Researcher: The target is a nitroreductase family deazaflavin-dependent oxidoreductase from the Terrabacteria group.

Target sequence: MSVDDAVARALDIGPESSPVERTIDITTLGRRSGIPRRIEVWLHRVDGRWYLTGMPVHRDWYANLQANPRFVVHLKHGVTADLPATARPVDEPTRRRVITAVLDLQNQPEIAARVGGHQDLDEWLARSPLVEVVFDNRGEG

Starting nanobody, numbered sequentially: QVQLQESGGGLVQAGGSLRLSCAASGSLGGDYAMGWYRQAPGKQREFVAISDREDTDYAGSVKGRFTISRDNAKNTVYLQMNSLEPEDTAVYYCNVRTARQQYWGQGTQVTVSA

Predicted starting complex, target first:
């Protein structure tokens, strides 16, 4: 399997994907420091697009991306690859659709048990971070 | 593992005040939010207040009457409840929320008599 095929496979996240298959790292630039910061997050795919989100709490990675939307996605399960990406804001109708889909996954019994119980949709809509991940296209030719 | 211990509930007359406390034990490490929820008989648990770094937020029904505060050195969150009304009667739950999971206390009863 080529590296490009392995990358495409790793990004082909769906409802059947395991927690491990969803797990990536990202590197963002610190909002105030400019220092690269690498953290672990889940990658989500909804309607063919990729997203980062999480618990409805303050997250430094989200604040960093609001200040500088360019970052790197690091694949680390099944393939190792560093993918330049840009964070794009999500409009309100898409935010509702995406967060609803994410919570359909998060509120499944096995996952809910791991995260401390039921996740409330209204709280996530009000306070969860959300960006679309756009993988940089290397050219228009 | 994180454990939450709530205190400060009780019976109070309408117009009175109570102060709830919730101490988190265990290592929480980095950033976490602490907050309060409540559940009245026959109702779903509802949001009351949250403290997340320097940000605070309140349910509309308690805004101006309740104040959330934190002592990060003690991993403790407080809820000062003033001008209590019978409609504030509920079990109040402490909530701690990290990047990966949330934790709930066992709850403390607040009863506001007319």
């Amino acid at each position: 399997m080529s590296v490009d095929d392995a990358v495409a496979r790793a990004l082909d996240i769906g409802p059947e994907s395991s927690p491990v298959e969803r797990t990536i790292d990202i590197t963002t630039l610190g909002r105030r420091s400019g220092i690269p910061r690498r953290i672990e997050v889940w990658l989500h795919r909804v309607d063919g697009r990729w997203y980062l989100t999480g618990m409805p709490v303050h997250r430094d990675w989200y604040a960093n991306l609001q200040a500088n939307p360019r970052f790197v996605v690091h694949l680390k399960h099944g393939v190792t690859a560093d993918l330049p990406a840009t964070a794009r804001p999500v409009d309100e109708p898409t935010r509702r659709r995406v967060i609803t889909a994410v919570l359909d996954l998060q509120n499944q019994p096995e996952i809910a048990a791991r995260v401390g119980g039921h996740q409330d949709l209204d709280e996530w809509l009000a306070r969860s971070p959300l960006v679309e991940v756009v993988f940089d296209n290397r050219g228009e030719g | 593992q994180v454990q939450l211990q709530e205190s400060g509930g009780g019976l109070v007359q309408a117009g009175g005040s109570l102060r709830l406390s919730c101490a988190a034990s265990g290592s929480l490490g980095g950033d976490y939010a602490m907050g309060w929820y409540r559940q009245a008989p026959g109702k779903q648990r509802e949001f009351v207040a949250i403290s997340d770094r320097e940000d605070t937020d309140y349910a509309g029904s308690v805004k101006g009457r309740f104040t959330i505060s934190r002592d990060n050195a003690k991993n403790t969150v407080y809820l000062q409840m003033n001008s209590l009304e019978p409609e504030d009667t509920a079990v109040y739950y402490c909530n701690v929320r990290t990047a990966r999971q949330q934790y709930w206390g066992q709850g403390t009863q607040v009863t506001v008599s007319a």

Modeller: All structures and binding effects here are predictions, not measurements.

Researcher: In the binder, Asp57 of CDR2 grazes target Arg127, and Ala99 of CDR3 rests on target Arg59. What do Asp57→Ser and Ala99→Gly do?

Modeller: Predicted binding is essentially unchanged, so the starting design remains the current lead. Ser57 is just as peripheral, while Gly99 hydrogen-bonds to Arg59 through its backbone, perhaps offsetting the lost packing.

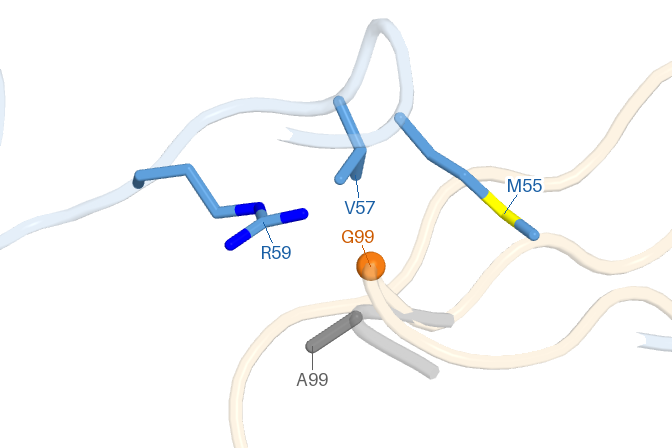
Ala99→Gly near target Met55, Val57 and Arg59, with the old side chain gray, the new residue orange and the target blue. Dashes in these pictures mark polar contacts in a single prediction; the text follows the consensus of the predictions, so the two can differ.

Researcher: What about Asp31→Tyr, Ile50→Trp, Arg100→Tyr and Gln102→Tyr? Asp31 sits near the like-charged target Asp60, Ile50 skims target Arg127, Arg100 pairs with target Glu40, and Gln102 hydrogen-bonds to the backbone of target Val115, Gly116 and His118.

Modeller: Predicted affinity decreases sharply, and no reliable binding arrangement emerges. Four aromatic rings may be too bulky, or the polar contacts may be missed.

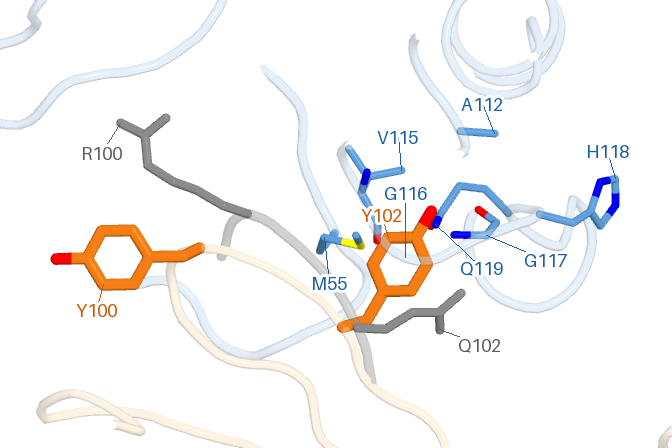
Gln102→Tyr and Arg100→Tyr overlaid on the earlier pose, near target Val115, Gly116 and His118.

Researcher: And Arg100→Val alone, at the salt bridge with target Glu40?

Modeller: That is predicted to be harmful, and the binder's placement becomes uncertain. Neither valine nor tyrosine can pair with a carboxylate as arginine does, so the charge probably helps here.

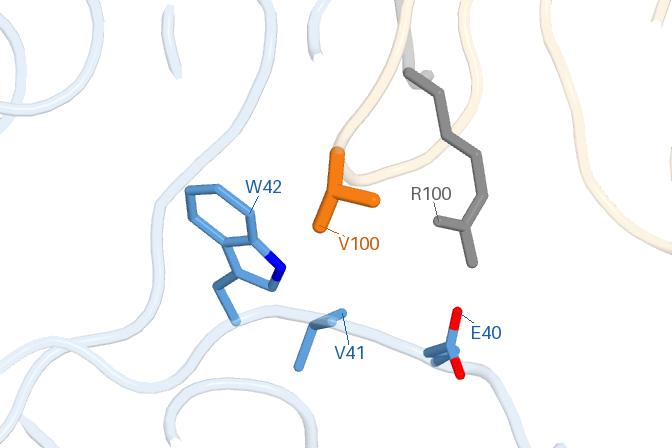
Arg100→Val beside target Glu40, Val41 and Trp42.

Researcher: Asp52 in CDR2 lies against target His58 and hydrogen-bonds to its backbone. How does Asp52→Ala fare?

Modeller: It is expected to reduce affinity, with no dependable model of the complex. Alanine has no side-chain oxygen to accept that bond, which suggests Asp52 helps anchor the binder.

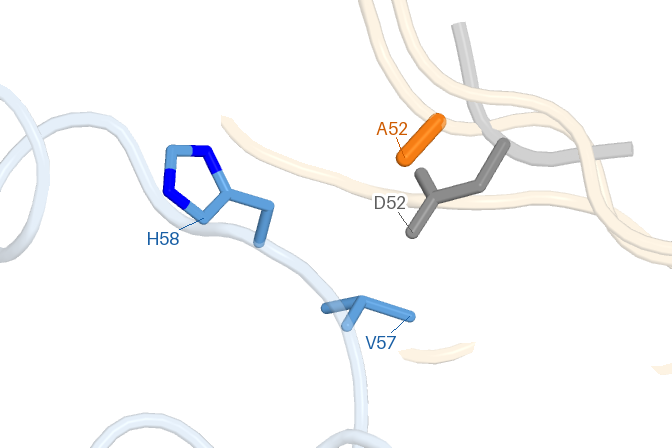
Asp52→Ala beside target Val57 and His58.

Researcher: Consider Arg97→Lys, Ala99→Pro, Arg100→Phe and Gln102→Arg, all in CDR3. Arg97 touches target Pro56 and Val57 and pairs with Glu123, near the like-charged Arg127. The others meet target Arg59, Glu40 and the Val115 loop, respectively.

Modeller: Predicted binding is reduced and the docking is unclear, so the starting design stays. Losing Arg100 again may contribute, but the four effects cannot be separated.

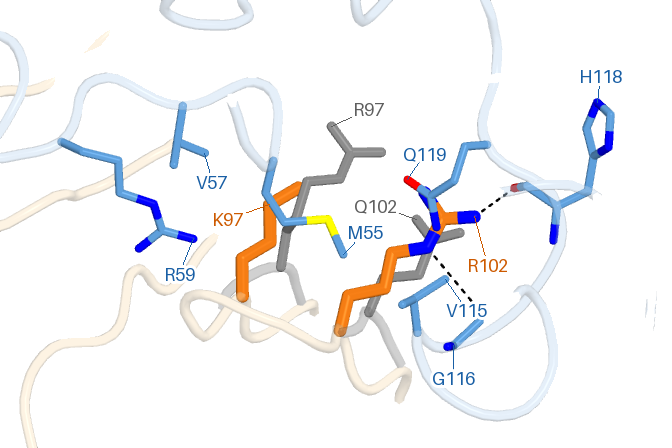
Gln102→Arg and Arg97→Lys near target Met55, Val57, Val115 and His118.

Researcher: The next candidate has Asp31→Glu, Arg53→Lys, Asp57→Trp and Ala99→Pro. Arg53 hydrogen-bonds to target His58 and pairs with Asp60. The other three lie by target Asp60, Arg127 and Arg59, respectively.

Modeller: Predicted affinity increases greatly, and this becomes the current lead. Glu31 reaches target Arg59 and hydrogen-bonds to the Asp60 backbone, although the like charges remain close. Lys53 keeps only the packing on His58. Trp57 lies against target Arg127, and Pro99 against Val57 and Arg59, while binder Arg97 gains a bond to the target Pro56 backbone.

Tryptophan's flat ring suits arginine, and proline may stiffen CDR3, but no single replacement can take the credit.

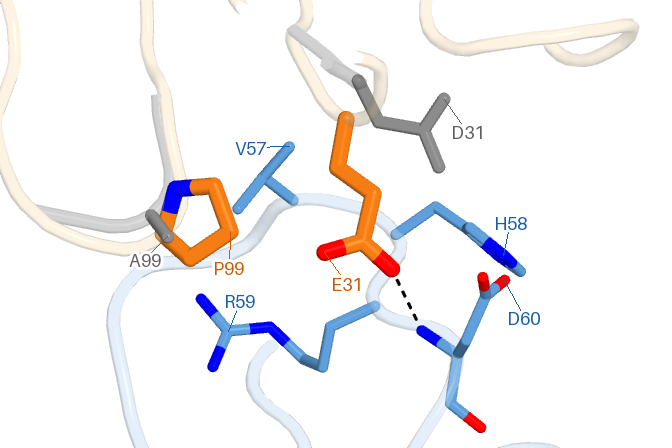
Asp31→Glu and Ala99→Pro along target Val57, His58, Arg59 and Asp60.

Researcher: Gln101 in CDR3 leans on target Val115. What happens with Gln101→Lys?

Modeller: It is predicted to be advantageous and joins the current lead. Lys101 touches the same valine, so the contacts do not explain the gain. Its hydrocarbon stem may simply fit well there.

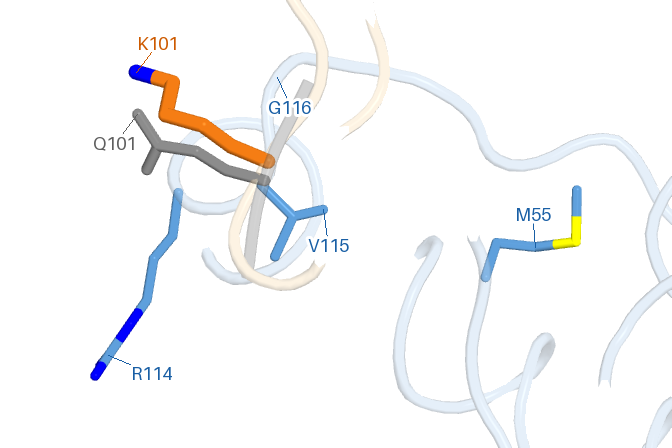
Gln101→Lys beside target Arg114, Val115 and Gly116.

Researcher: How about Glu31→Pro, Asp52→Arg, Asp55→Glu and Thr98→Ile? Glu31 and Asp52 bond to the target backbone at Asp60 and His58. Asp55 has no consistent partner, and Thr98 only brushes target Met55.

Modeller: The set is predicted to be very damaging, and the binder finds no convincing position. Neither proline nor arginine offers the carboxylate it replaces, so both backbone anchors are plausibly lost.

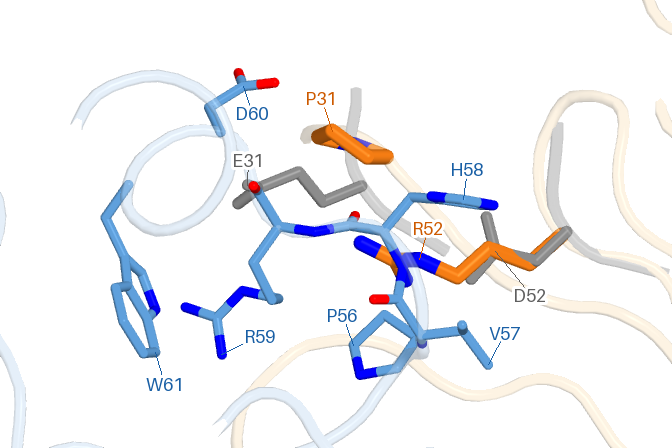
Asp52→Arg and Glu31→Pro overlaid on the earlier pose, near target Val57, His58, Arg59 and Asp60.

Researcher: Suppose four positions revert, with Glu31→Asp, Trp57→Asp, Pro99→Ala and Lys101→Gln. They currently meet target Arg59 and Asp60, Arg127, Arg59, and Val115, in that order.

Modeller: Predicted binding is greatly reduced. Asp31 is left with only the like charge of target Asp60, binder Asp57 and Ala99 make glancing contacts, and Gln101 still touches Val115. Lys53 remains, so it seems insufficient to explain the earlier gain.

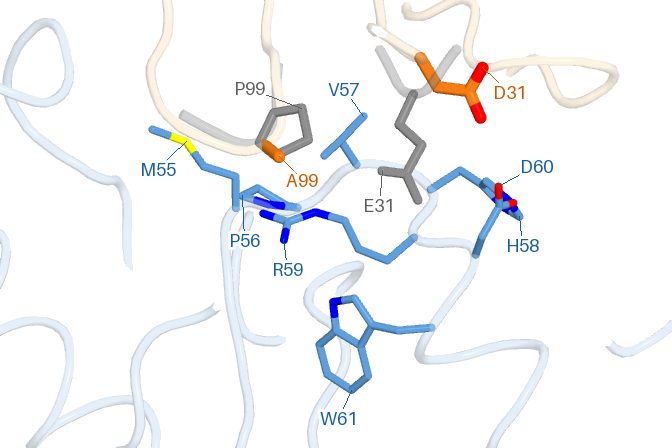
Glu31→Asp and Pro99→Ala near target Val57, Arg59 and Asp60.

Researcher: Glu54 in CDR2 has no lasting contact with the target. Does Glu54→Gly matter?

Modeller: It is predicted to be harmless but brings no clear gain, so the current lead keeps Glu54. Glycine finds no partner either, consistent with a position outside the interface.

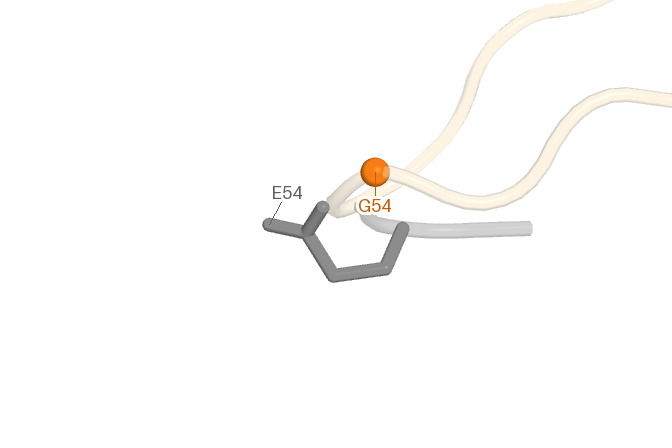
Glu54→Gly, with no target residue close enough to be drawn.

Researcher: And Glu31→Lys with Trp57→Gly? The glutamate engages target Arg59 and Asp60, and the tryptophan covers target Arg127.

Modeller: Together they are expected to reduce affinity substantially. Both new residues hardly reach the target, and a new contact between binder Phe47 and target Glu123 does not compensate. Lysine might seem suited to Asp60, but it loses the backbone bond and could be repelled by Arg59. Removing the ring may matter as much.

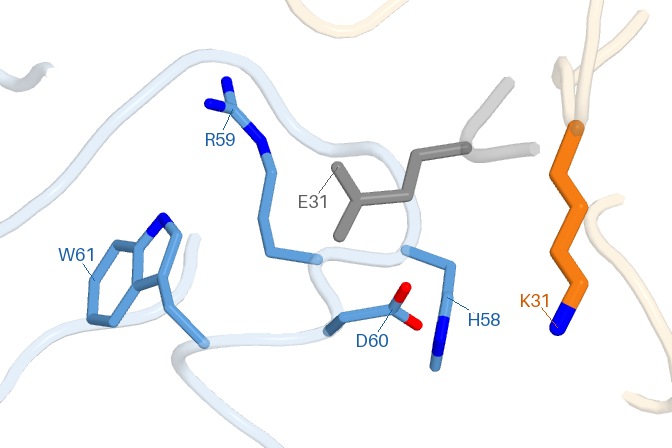
Glu31→Lys near target His58, Arg59 and Asp60.

Researcher: What of Ala33→Asp and Lys101→Trp? Ala33 in CDR1 no longer makes a steady contact, while Lys101 rests on target Val115.

Modeller: Predicted affinity decreases steeply, with no trustworthy arrangement to inspect. Ala33 touches target Val57 in the starting design, so a charge there may be poorly accommodated. Alternatively, tryptophan may crowd Val115.

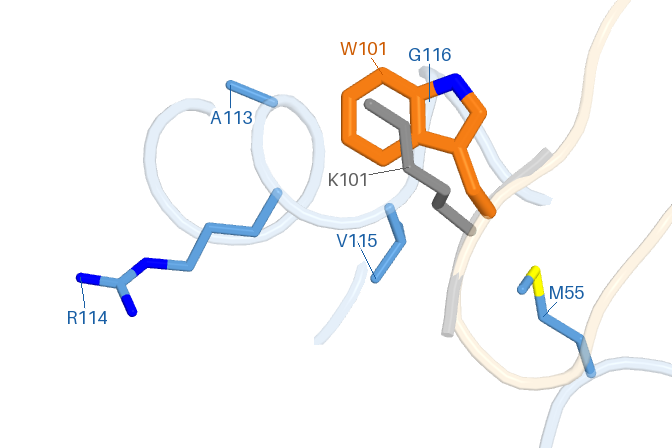
Lys101→Trp near target Met55, Arg114, Val115 and Gly116.

Researcher: Take Glu31→Asp, Asp52→Gly, Lys53→Arg and Arg97→Lys. The first two hold the target backbone at Asp60 and His58. Lys53 touches target His58, and Arg97 lies on target Met55 and Pro56 while pairing with Glu123.

Modeller: This candidate is predicted to be highly damaging. Arg53 hydrogen-bonds to His58, Lys97 keeps the salt bridge, and new contacts include a pairing of binder Asp55 with target Arg127. However, Asp31 and Gly52 make neither backbone bond, and those losses probably outweigh the additions.

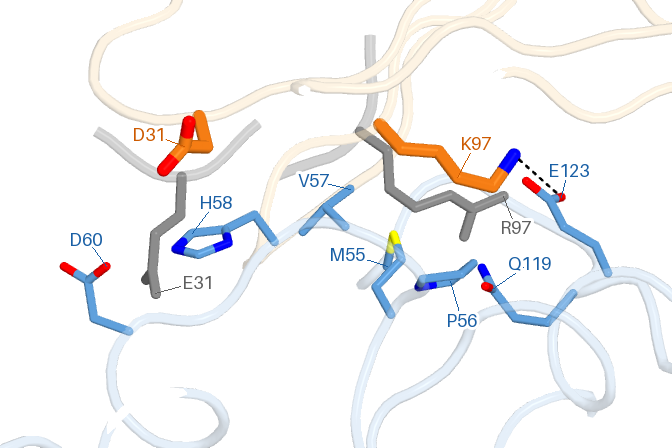
Arg97→Lys and Glu31→Asp near target Met55, Pro56, His58, Asp60 and Glu123.

Researcher: What follows from Asp52→Tyr and Thr98→Tyr? Asp52 fits against target Val57 and His58, whereas Thr98 scarcely meets target Met55.

Modeller: Predicted binding is much reduced, and the model settles on no clear pose. Tyrosine is probably too large to mimic aspartate's short backbone bond, though Tyr98 could also interfere.

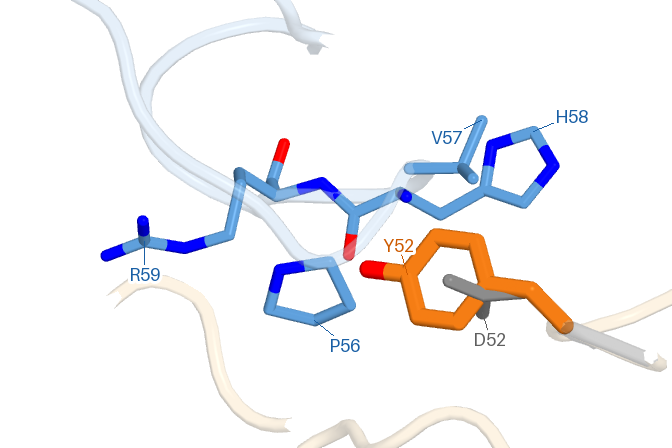
Asp52→Tyr overlaid on the earlier pose, beside target Pro56, Val57, His58 and Arg59.

Researcher: And Asp52→Asn with Pro99→Leu, at the contacts with target His58 and Arg59?

Modeller: The pair is predicted to be very harmful. Asn52 preserves the backbone bond, but the binder shifts: Leu99 meets target Ile39, and Lys53 leaves His58. That bond alone therefore seems insufficient. Aspartate's charge, proline's shape or both may set the alignment.

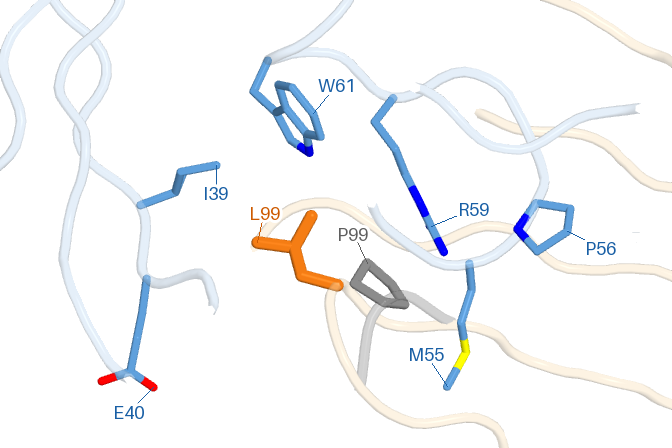
Pro99→Leu near target Ile39, Met55 and Arg59.

Researcher: How do Asp55→Glu and Arg97→Ala compare? Asp55 has no regular partner, while Arg97 contacts target Met55, Pro56 and Glu123.

Modeller: Predicted affinity decreases, so the current lead stands. Glu55 stays unengaged, and Ala97 only grazes target Val57. Position 97 is the likelier cause, since it loses both packing and a salt bridge.

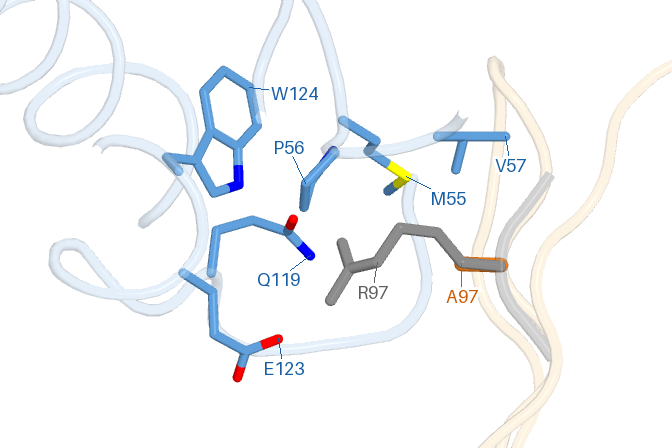
Arg97→Ala near target Met55, Pro56, Val57 and Glu123.

Researcher: What about Tyr32→Asn with Arg97→Phe? Tyr32 in CDR1 has no stable contact, and Arg97 has that same packing and salt bridge.

Modeller: They are expected to enhance affinity, and both enter the current lead. Phe97 covers target Met55 and Pro56 without the Glu123 salt bridge, and Asn32 lightly touches Val57. Binder Gln102 trades its contacts with target Gly116 for a hydrogen bond to Gln119. A ring plausibly suits this nonpolar patch and avoids repulsion from target Arg127, although Asn32 may contribute too.

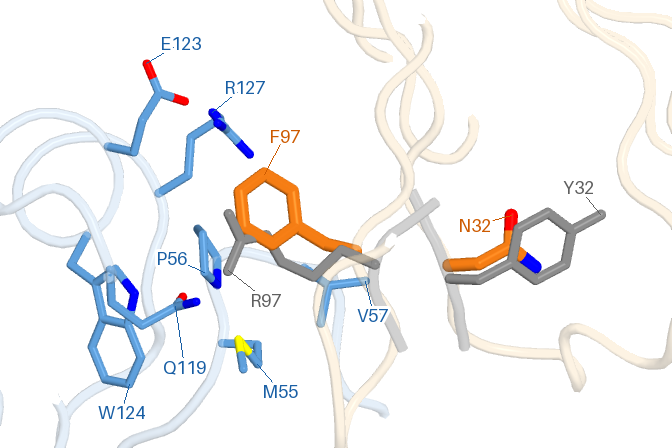
Arg97→Phe and Tyr32→Asn near target Met55, Pro56, Val57, Glu123 and Arg127.

Researcher: Now Asn32→His, Ile50→Arg, Phe97→Met and Lys101→Ala. In order, the existing residues brush target Val57, rest on Arg127, cover Met55 and Pro56, and touch Val115 and Gly116.

Modeller: Predicted binding is strongly reduced. His32 has no steady partner, and Arg50 pairs with target Glu123 but sits near the positive Arg127. Met97 touches Pro56 and Val57 but not Met55, and Ala101 retains only Val115. Binder Gln102 loses its Gln119 bond, while gaining one to the His118 backbone. Repulsion and reduced packing may outweigh the new contacts, which include a salt bridge from binder Glu54 to target Arg31.

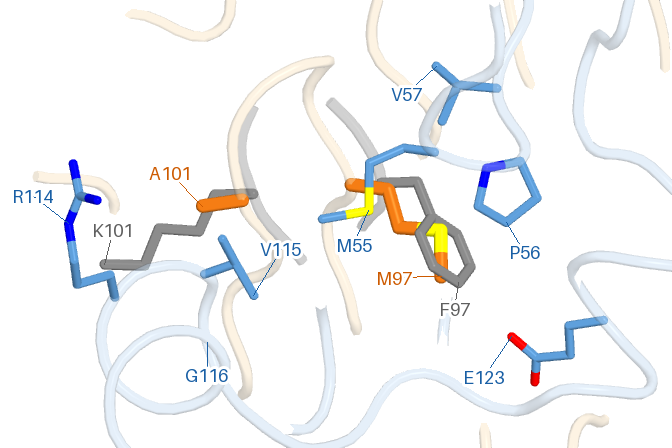
Phe97→Met and Lys101→Ala near target Met55, Pro56, Val57, Val115 and Gly116.

Researcher: Which design is best overall?

Modeller: The current lead, carrying Asp31→Glu, Tyr32→Asn, Arg53→Lys, Asp57→Trp, Arg97→Phe, Ala99→Pro and Gln101→Lys. Its predicted binding is greatly improved over the start, and its interface is modelled with confidence.

Final sequence: QVQLQESGGGLVQAGGSLRLSCAASGSLGGENAMGWYRQAPGKQREFVAISDKEDTWYAGSVKGRFTISRDNAKNTVYLQMNSLEPEDTAVYYCNVFTPRKQYWGQGTQVTVSA

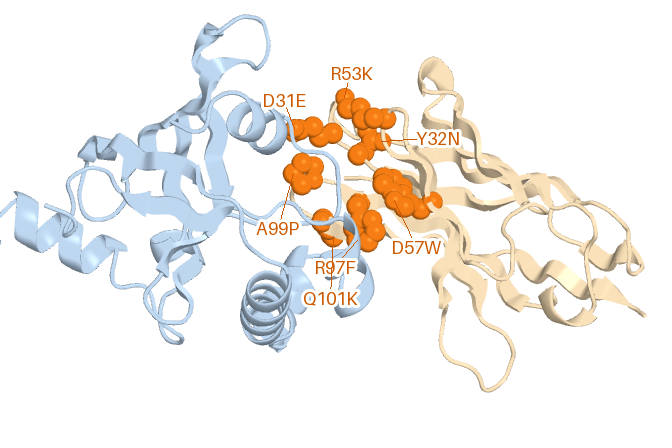
The final complex, with the target pale blue, the binder pale orange and side chains that differ from the start as orange spheres.

Researcher: What does this target want from a binder?

Modeller: The predictions favor a close fit along the target loop from Met55 to Arg59 and the adjoining Asp60. Binder Glu31 offers a carboxylate long enough to reach the Asp60 backbone, and in the final model it also pairs with Arg59. Asp52 offers a short one for the His58 backbone, with Lys53 alongside. Phe97 supplies a nonpolar ring for Met55 and Pro56, and the compact Pro99 rests on Arg59.

On the neighboring helix, they favor uncharged packing on target Arg127 from binder Trp57 and Ile50, while framework Tyr37 hydrogen-bonds to target Glu123. Binder Lys101 lies along target Val115 and Gly116, and Gln102 bonds to the Val115 backbone and Gln119. Arg100 seems worth keeping, although its Glu40 salt bridge is not among the final contacts.

The predictions argue against replacing Asp52, shortening Glu31 or reversing its charge, shrinking Trp57, placing positive charge beside target Arg127, and adding several bulky rings at once. Most of these preferences are inferred from combined replacements, and only those for Asp52, Arg100 and Lys101 have support from single changes.